Antibody Fv variants against a cyanobacterial cyclic nucleotide-binding protein

Target, a cyclic nucleotide-binding protein from Cyanophyceae: MLNPVVTIEIFQKQAEPQIYTAGQIIFAEGQPGDFMFGIITGEINILVNGKVVETITSGDVFGTGVLVSIKNRTYTAIAKTECKLVSLDEKRFLFAVQETPMFALHVIKNYSERLSRLQHMV

Starting Fv: VH: QVQLVQSGAEVKKPGASVKVSCKASGYTFTDYGINWVRQATGQGLEWMGWMNPKNGKTGYAQKFQGRVTMTRNTSISTAYMELSSLRSEDTAVYYCARNNSPIGEAVLGGLGVWGQGTTVTVSS VL: QSVLTQPPSVSAAPGQKVTISCSGSSSPVFAVGVYWYQQLPGTAPKLLIYSNDDRPSGIPDRFSGSKSGTSATLGITGLQTGDEADYYCGTNGINTVLSTVFGGGTKLTVL

Co-folded model of the target and the binder:
């Protein structure tokens, strides 16, 4: 029900989801970036300091930091499998929030659940 | 015992082609990527390309695009690298190397298993 | 693609510590991590370090790796004459984990 990826697909600039092959680097730690992403299908590995710290999948979002004033990517994102991804730049992210305020809550929920999982790993 | 065993040394004339084989054992051949790396005498390592044994997909370094072909025969767990239009600069030891981790893992872990090398000499 | 720069040679006495550096020219070099390879004279390379600081099974802990930004370091303590070799750093290409880029290599002499 609360799936932010559906909203991203509706508001993204591209007509179709973008296909990424296994092993393809979506973005790298330390780079500037312009897009957040949502996963329609497939799995994405999150790397920090050369280590996989999390694997995320369909319905998850990632890469939002560059839209909220975090200038550079704080992790590397890699397609673990073939992935279909959708994306928003800052302008379209803000428009999606304006038109569909629940979208912001869906993004917060997605990150809150992941944060809770990481906190329980200790 | 994971092992890559390569074919023997080759002597070729300029303009010819060479095909080096790399037989894998001790693991599931189709689960790991095979890379080819060469090294001229007294020089560093030079990555040539990568091949997925399951589906035959390849990626070649730009320098070798158009001259190199990487293939496999899964029934005998053997990878091949063919380099055409040979020049004296192609004189080198050619290595096959398997990625450390299986295809589909987050990171492939570098080149964890290496063949013994095949010397290819190109002279007139 | 980024060029990886290593010093051409380093030397140290048996029992000493040595470090070998590897520098990338620009971000996002090392996005997936740094690999280190040892090549003993007349042999194929051997993986020493992957993912910046992990050691494959069988590699002693006197070999260590680290990375900071676009700079990486291989450390070797308790030097032995059998450590005399060429050492290469490596990383993946900027677009995919499938490609590999090597540094130029560093010759370690144990005196």

The site combines target strand residues N45, L47, K51, V52, T76, I78 and A79 with loop residues A22 to I25, A28, E29, Q31, N49, G50 and K80. The starting antibody meets it with CDR-H3 and all three light-chain CDRs. Heavy- and light-chain residues carry the prefixes H: and L:, while target residues have none. Numbering runs sequentially along each chain. All structures and binding effects here are computed rather than measured, and the predictions may be mistaken.

Design 1. Q: What does H:A106M, in CDR-H3, do to the starting design? A: Predicted affinity is much higher, and this becomes the running best. Alanine rests against N45 and V52, whereas methionine reaches A22, G23 and K80, and the backbone of H:E105 gains a hydrogen bond to N45. The long, flexible side chain probably covers surface that a methyl group cannot reach.

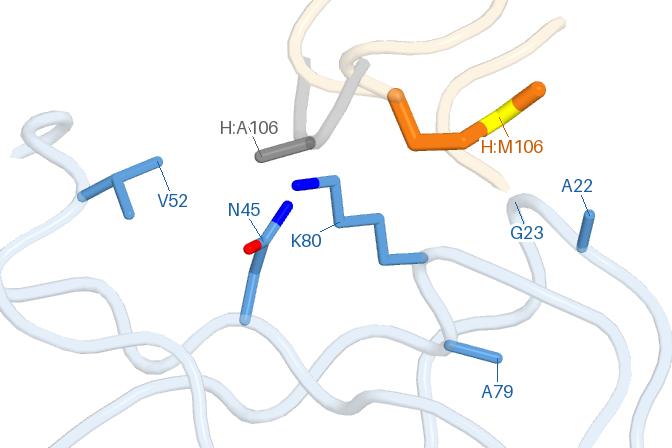
H:A106M, with the old side chain in gray, the new one in orange, and target residues including A22, G23, N45, V52 and K80 in blue. The close-ups each come from a single predicted structure, whose polar contacts are dashed; a bond that most other predictions lack is treated as absent in the text.

Design 2. Q: How does the neighbouring mutation H:V107Q fare? A: It gives much lower predicted affinity than the running best, so valine stays. Valine lies against L47 and V52, while glutamine keeps only V52. A polar amide seems a poor match for this hydrophobic patch on the strands.

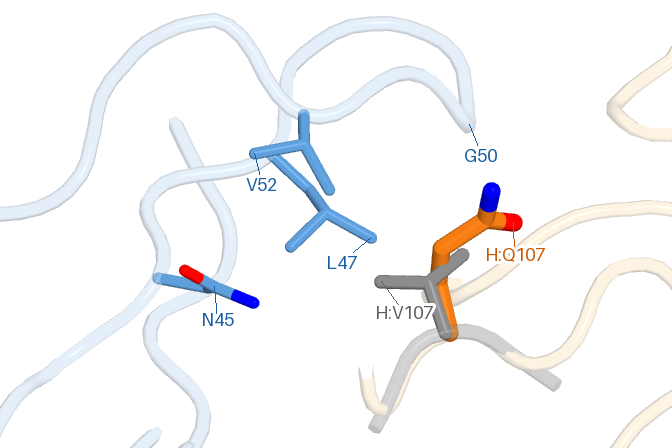
H:V107Q beside target N45, L47, G50 and V52.

Design 3. Q: What follows from L:V97A, in CDR-L3? A: Predicted affinity is about the same, and the mutation is not kept. Alanine gives up valine's packing against G23 but retains the main-chain hydrogen bond to it and the contact with I78. Those may be the more important interactions here.

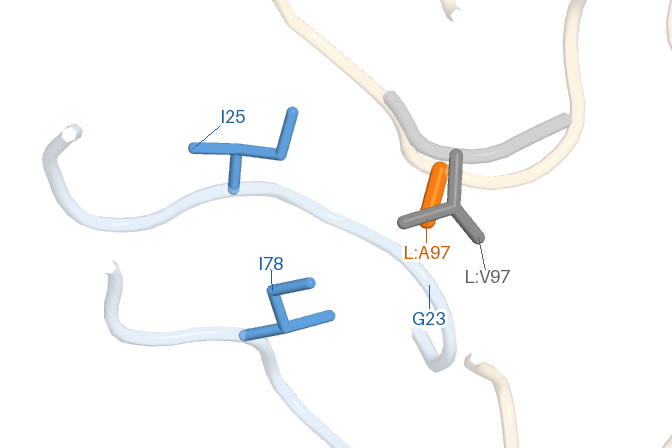
L:V97A with target G23, I25 and I78.

Design 4. Q: What happens when L:V32L in CDR-L1 is paired with L:N52Q in CDR-L2? A: Predicted affinity is far lower, and neither is retained. In the running best, L:V32 sits against I25 and I78, and L:N52 hydrogen-bonds to the backbone of N49. The variant cannot be placed reliably on the target, so its contacts are unknown. Both side chains grow, and this pair alone cannot show which is responsible.

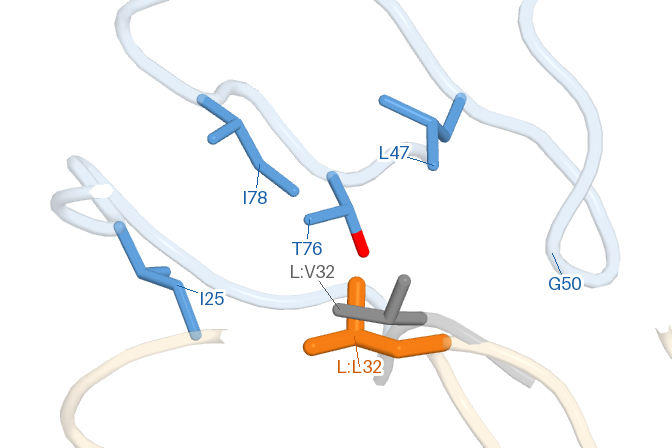
L:V32L among target I25, L47, G50, T76 and I78.

Design 5. Q: How do H:E105H in CDR-H3 and L:D54K in CDR-L2 compare with the running best? A: The pair has much lower predicted affinity and is set aside. Histidine preserves the backbone hydrogen bond to N45. Lysine, however, replaces a salt bridge to K51 with a nearby positive charge, and K51 also loses its salt bridge with L:D53 and its bond to the L:S51 backbone. Repulsion is the likeliest cause, though the mutations are not separated.

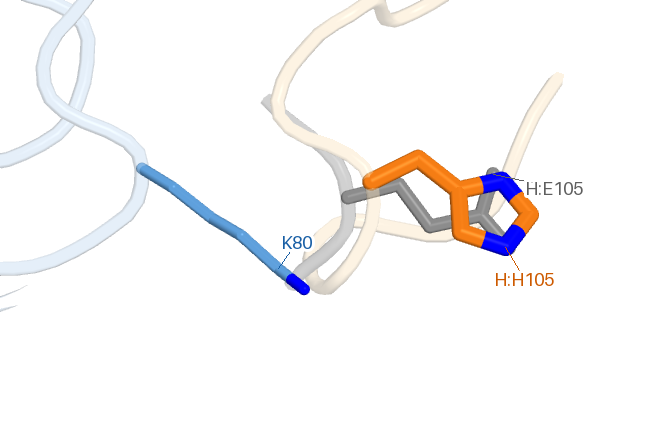
H:E105H near target K80.

Design 6. Q: What is the effect of L:N52F with the CDR-L3 mutation L:I94L? A: Predicted affinity is essentially unchanged, so the running best stands. Phenylalanine trades a hydrogen bond to the N49 backbone for packing against N49 and G50, and the L:S51 backbone loses its bond to K51. Either residue at L:94 only grazes I25. The new packing may offset the lost polar contacts.

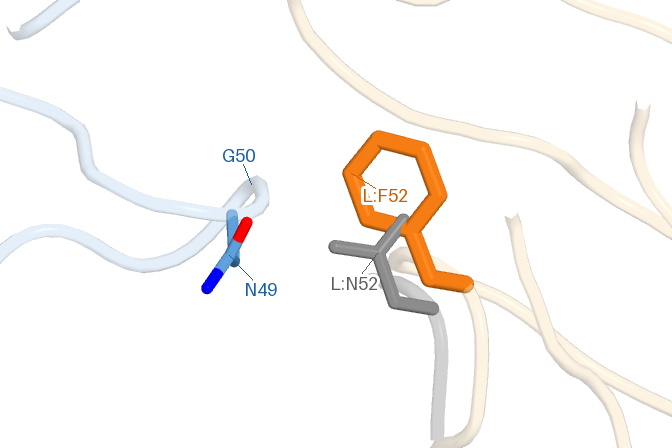
L:N52F next to target N49 and G50.

Design 7. Q: What does L:V97E do? A: Predicted affinity is far lower, and valine remains. Glutamate holds no stable contact, forfeiting the main-chain bond to G23 and the packing against G23 and I78. In CDR-H3, H:E105 loses N45 and H:M106 loses A22 and K80. Since alanine is tolerated, the likely problem is a longer, charged group in a nonpolar spot.

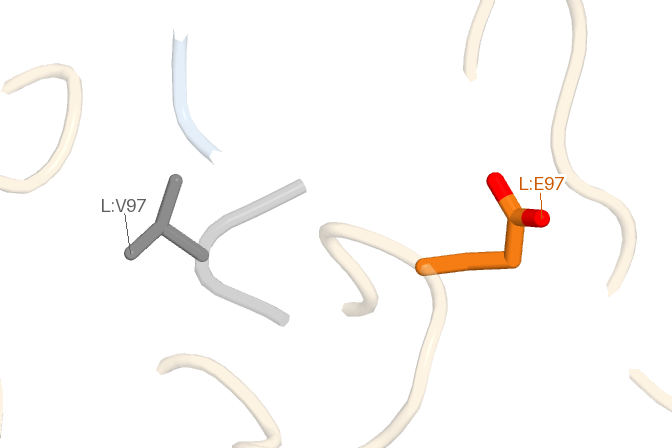
L:V97E, with the old binder overlaid on the new pose and no target residue near enough to draw.

Design 8. Q: How does L:V32L fare alone? A: Much lower predicted affinity results, and the mutation is dropped. Valine contacts I25 and I78, but with leucine the model finds no dependable binding arrangement. This mutation is therefore enough to produce a loss like that of design 4, perhaps because leucine carries its bulk farther from the backbone.

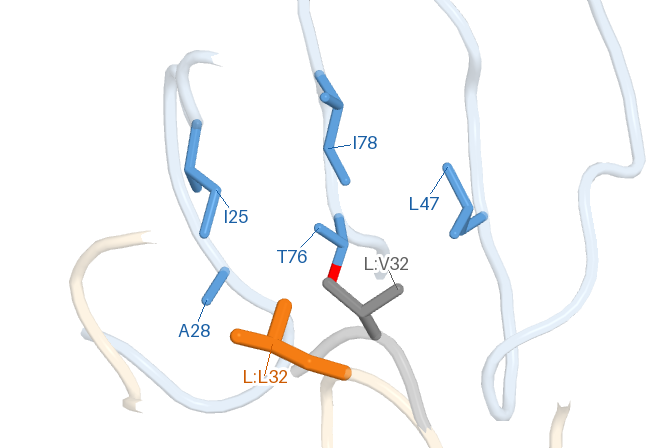
L:V32L with target I25, A28, L47, T76 and I78.

Design 9. Q: What comes of H:G104D in CDR-H3 together with L:V32S? A: Predicted affinity is higher, and both enter the running best. Aspartate, like glycine, only brushes K80, with no salt bridge evident. Serine exchanges valine's packing against I25 and I78 for glancing contact with L47, G50 and I78. The contacts do not explain the gain, and neither mutation can be credited alone.

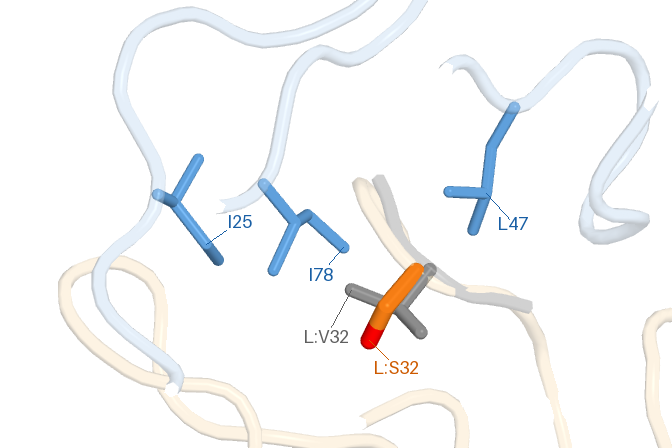
L:V32S near target I25, L47 and I78.

Design 10. Q: What about L:S32V combined with L:I94P? A: This pair has higher predicted affinity and is carried forward. The restored valine now settles against L47, which serine hardly reaches, while L:A31 loses contact with A28. Proline skims I25 just as isoleucine does. It might stiffen CDR-L3 in a useful shape, but its contribution cannot be separated from valine's.

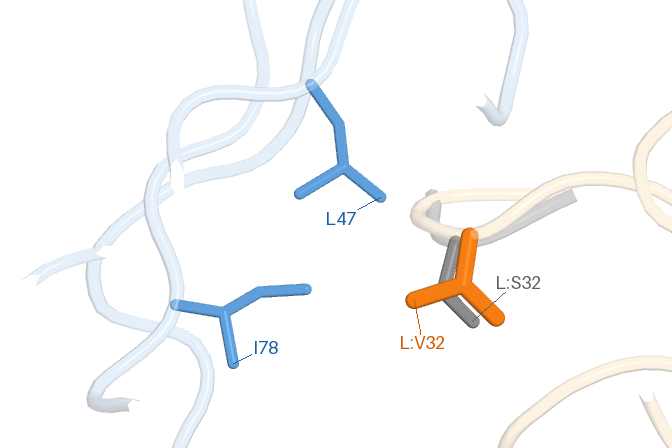
L:S32V beside target L47 and I78.

Design 11. Q: How does H:M106Y compare with the running best? A: Predicted affinity is lower, so methionine stays. Tyrosine meets the same residues, A22, G23 and K80, leaving no obvious cause in the contacts. A rigid ring may follow this surface less closely than a flexible chain.

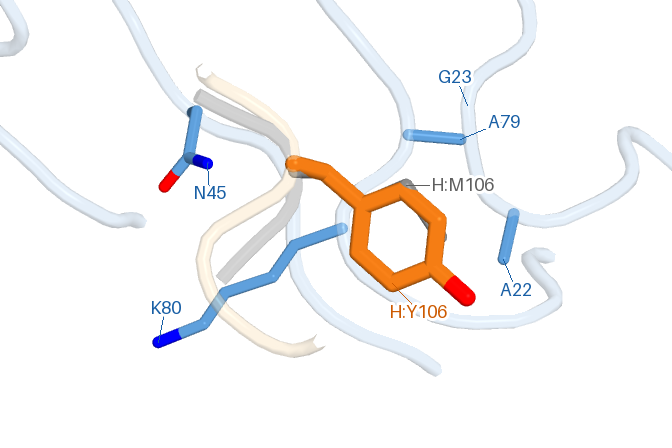
H:M106Y with target A22, G23, N45, A79 and K80.

Design 12. Q: What happens with H:M106I and the CDR-L1 mutation L:P28L? A: Together they give lower predicted affinity, and neither is kept. Isoleucine retains A22 and K80 but misses G23, and leucine loses proline's contact with Q31. Elsewhere, L:A31 loses its hydrogen bond to T76 and L:V32 leaves L47. New contacts of L:V29 with A28, L:A31 with I25 and L:L98 with G23 suggest a rearrangement that fails to compensate.

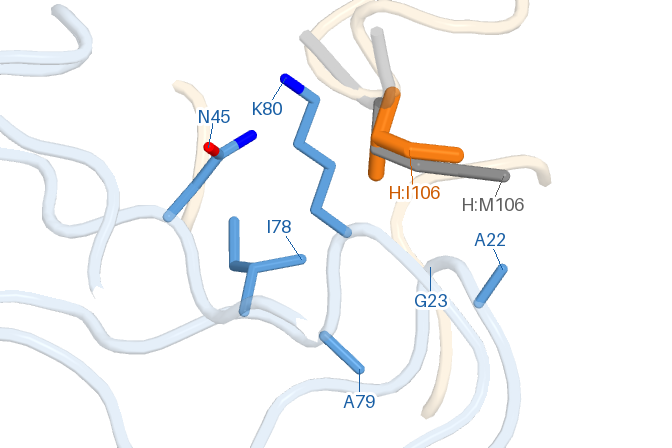
H:M106I among target A22, G23, N45, I78, A79 and K80.

Design 13. Q: What do L:S51D in CDR-L2 and L:G93A in CDR-L3 do? A: Predicted affinity is much lower, leaving the running best unchanged. Aspartate keeps the backbone bond to K51 but loses serine's hydrogen bond to the G50 backbone, and L:V32 parts from L47. Position L:93 remains at the fringe of I25. A carboxylate cannot donate a hydrogen bond as a hydroxyl can, which may matter, though losing glycine could also strain CDR-L3.

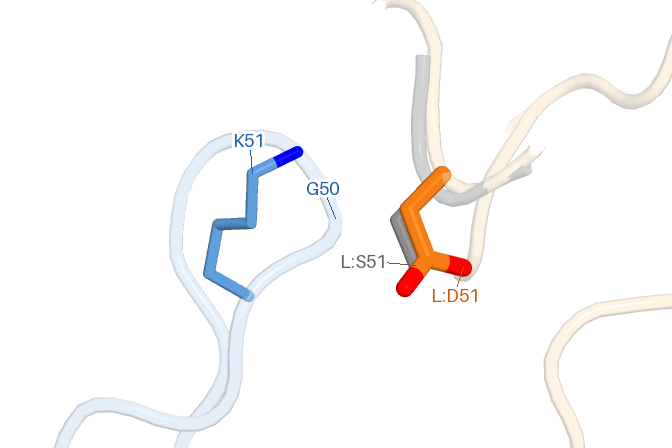
L:S51D next to target G50 and K51.

Design 14. Q: What is the effect of L:T96N, in CDR-L3? A: Lower predicted affinity follows, and threonine is retained. Its hydroxyl hydrogen-bonds to the G23 backbone, whereas asparagine merely lies against G23. Both residues are polar, so the placement of the bonding group appears to count.

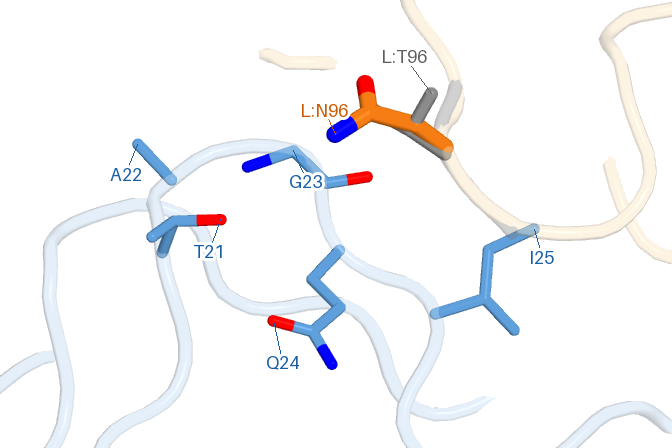
L:T96N alongside target T21 to I25.

Design 15. Q: How does L:A31W in CDR-L1 fare with L:N52S? A: Predicted affinity is far lower, and both are discarded. The bonds from the L:A31 backbone to T76 and from L:N52 to the N49 backbone disappear, and neither new residue finds a lasting partner. L:V32 also loses L47, and the L:S51 backbone loses K51. Tryptophan may be too bulky here, serine too short, or both.

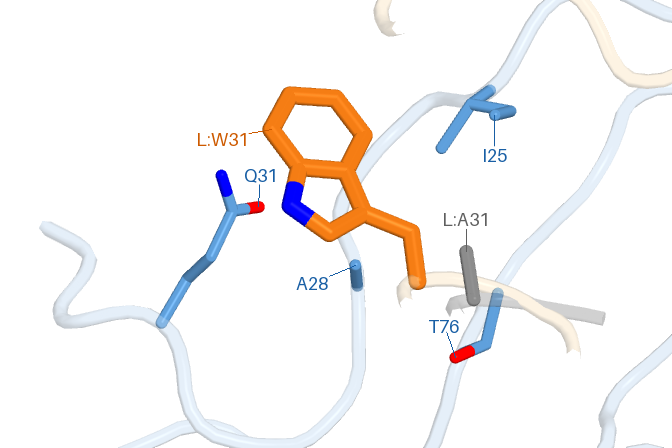
L:A31W with target I25, A28, Q31 and T76.

Design 16. Q: What follows from L:V32S plus L:S51Y? A: The design has lower predicted affinity and is not adopted. Serine makes only faint contact with L47 and G50, where valine rests on L47. Tyrosine keeps the backbone bond to K51 but leans on G50 instead of hydrogen-bonding to it, while L:A31 gains contact with I25. Either mutation could be costly, although serine at L:32 is also part of the gain in design 9.

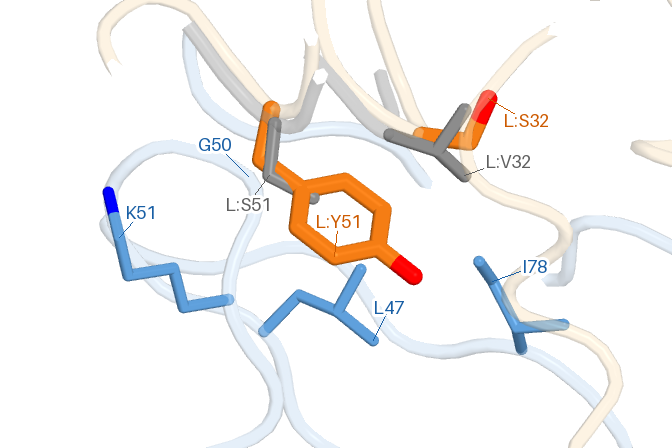
L:S51Y and L:V32S near target L47, G50, K51 and I78.

Design 17. Q: What comes of L:V32I with the CDR-L3 mutation L:L98W? A: Predicted affinity is lower, so the running best holds. Isoleucine keeps the L47 contact. Tryptophan turns a marginal contact with A22 into a hydrogen bond to its backbone and packing against A22 and G23, but L:V97 loses I25. Extra bulk at either position may displace neighbours, outweighing the added contacts.

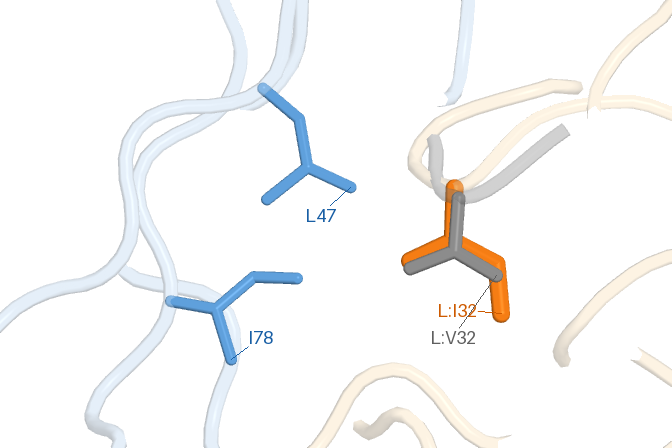
L:V32I beside target L47 and I78.

The best overall is design 10, which differs from the start by H:G104D, H:A106M and L:I94P. Its predicted affinity is much higher than the starting design's, and its interface is modelled with confidence.

Its sequence: VH: QVQLVQSGAEVKKPGASVKVSCKASGYTFTDYGINWVRQATGQGLEWMGWMNPKNGKTGYAQKFQGRVTMTRNTSISTAYMELSSLRSEDTAVYYCARNNSPIDEMVLGGLGVWGQGTTVTVSS VL: QSVLTQPPSVSAAPGQKVTISCSGSSSPVFAVGVYWYQQLPGTAPKLLIYSNDDRPSGIPDRFSGSKSGTSATLGITGLQTGDEADYYCGTNGPNTVLSTVFGGGTKLTVL

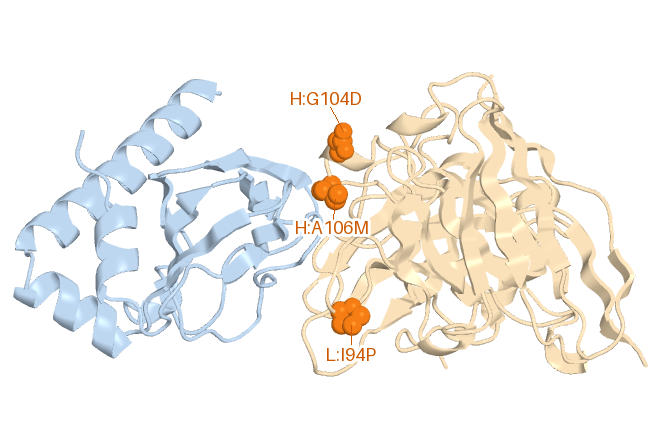
The whole final complex, with the target in pale blue, the binder in pale orange, and side chains that differ from the start as orange spheres.

The predictions favor closely fitted nonpolar side chains at the hydrophobic contacts. Flexible methionine at H:106 spans A22, G23 and K80, and outranks alanine and tyrosine. Valines at H:107, L:32 and L:97 cover V52, L47, I25 and I78, with alanine tolerated at L:97. H:D104 and L:P94 belong to the best design, but their individual effects remain unresolved.

Around these, the favored polar arrangement has acidic L:D53 and L:D54 facing K51, with the side chains of L:S51, L:N52 and L:T96 hydrogen-bonding to the target backbone at G50, N49 and G23. Phenylalanine also appears acceptable at L:52. Main-chain bonds from H:E105, L:A31, L:N95 and L:V97 to N45, T76, I25 and G23 suggest that loop shape is worth preserving.

The clearest things to avoid, according to the predictions, are glutamine at H:107, glutamate at L:97 and leucine at L:32, followed by asparagine at L:96. Paired mutations also argue, less directly, against a positive charge near K51, a bulky residue at L:31 and replacing serine at L:51.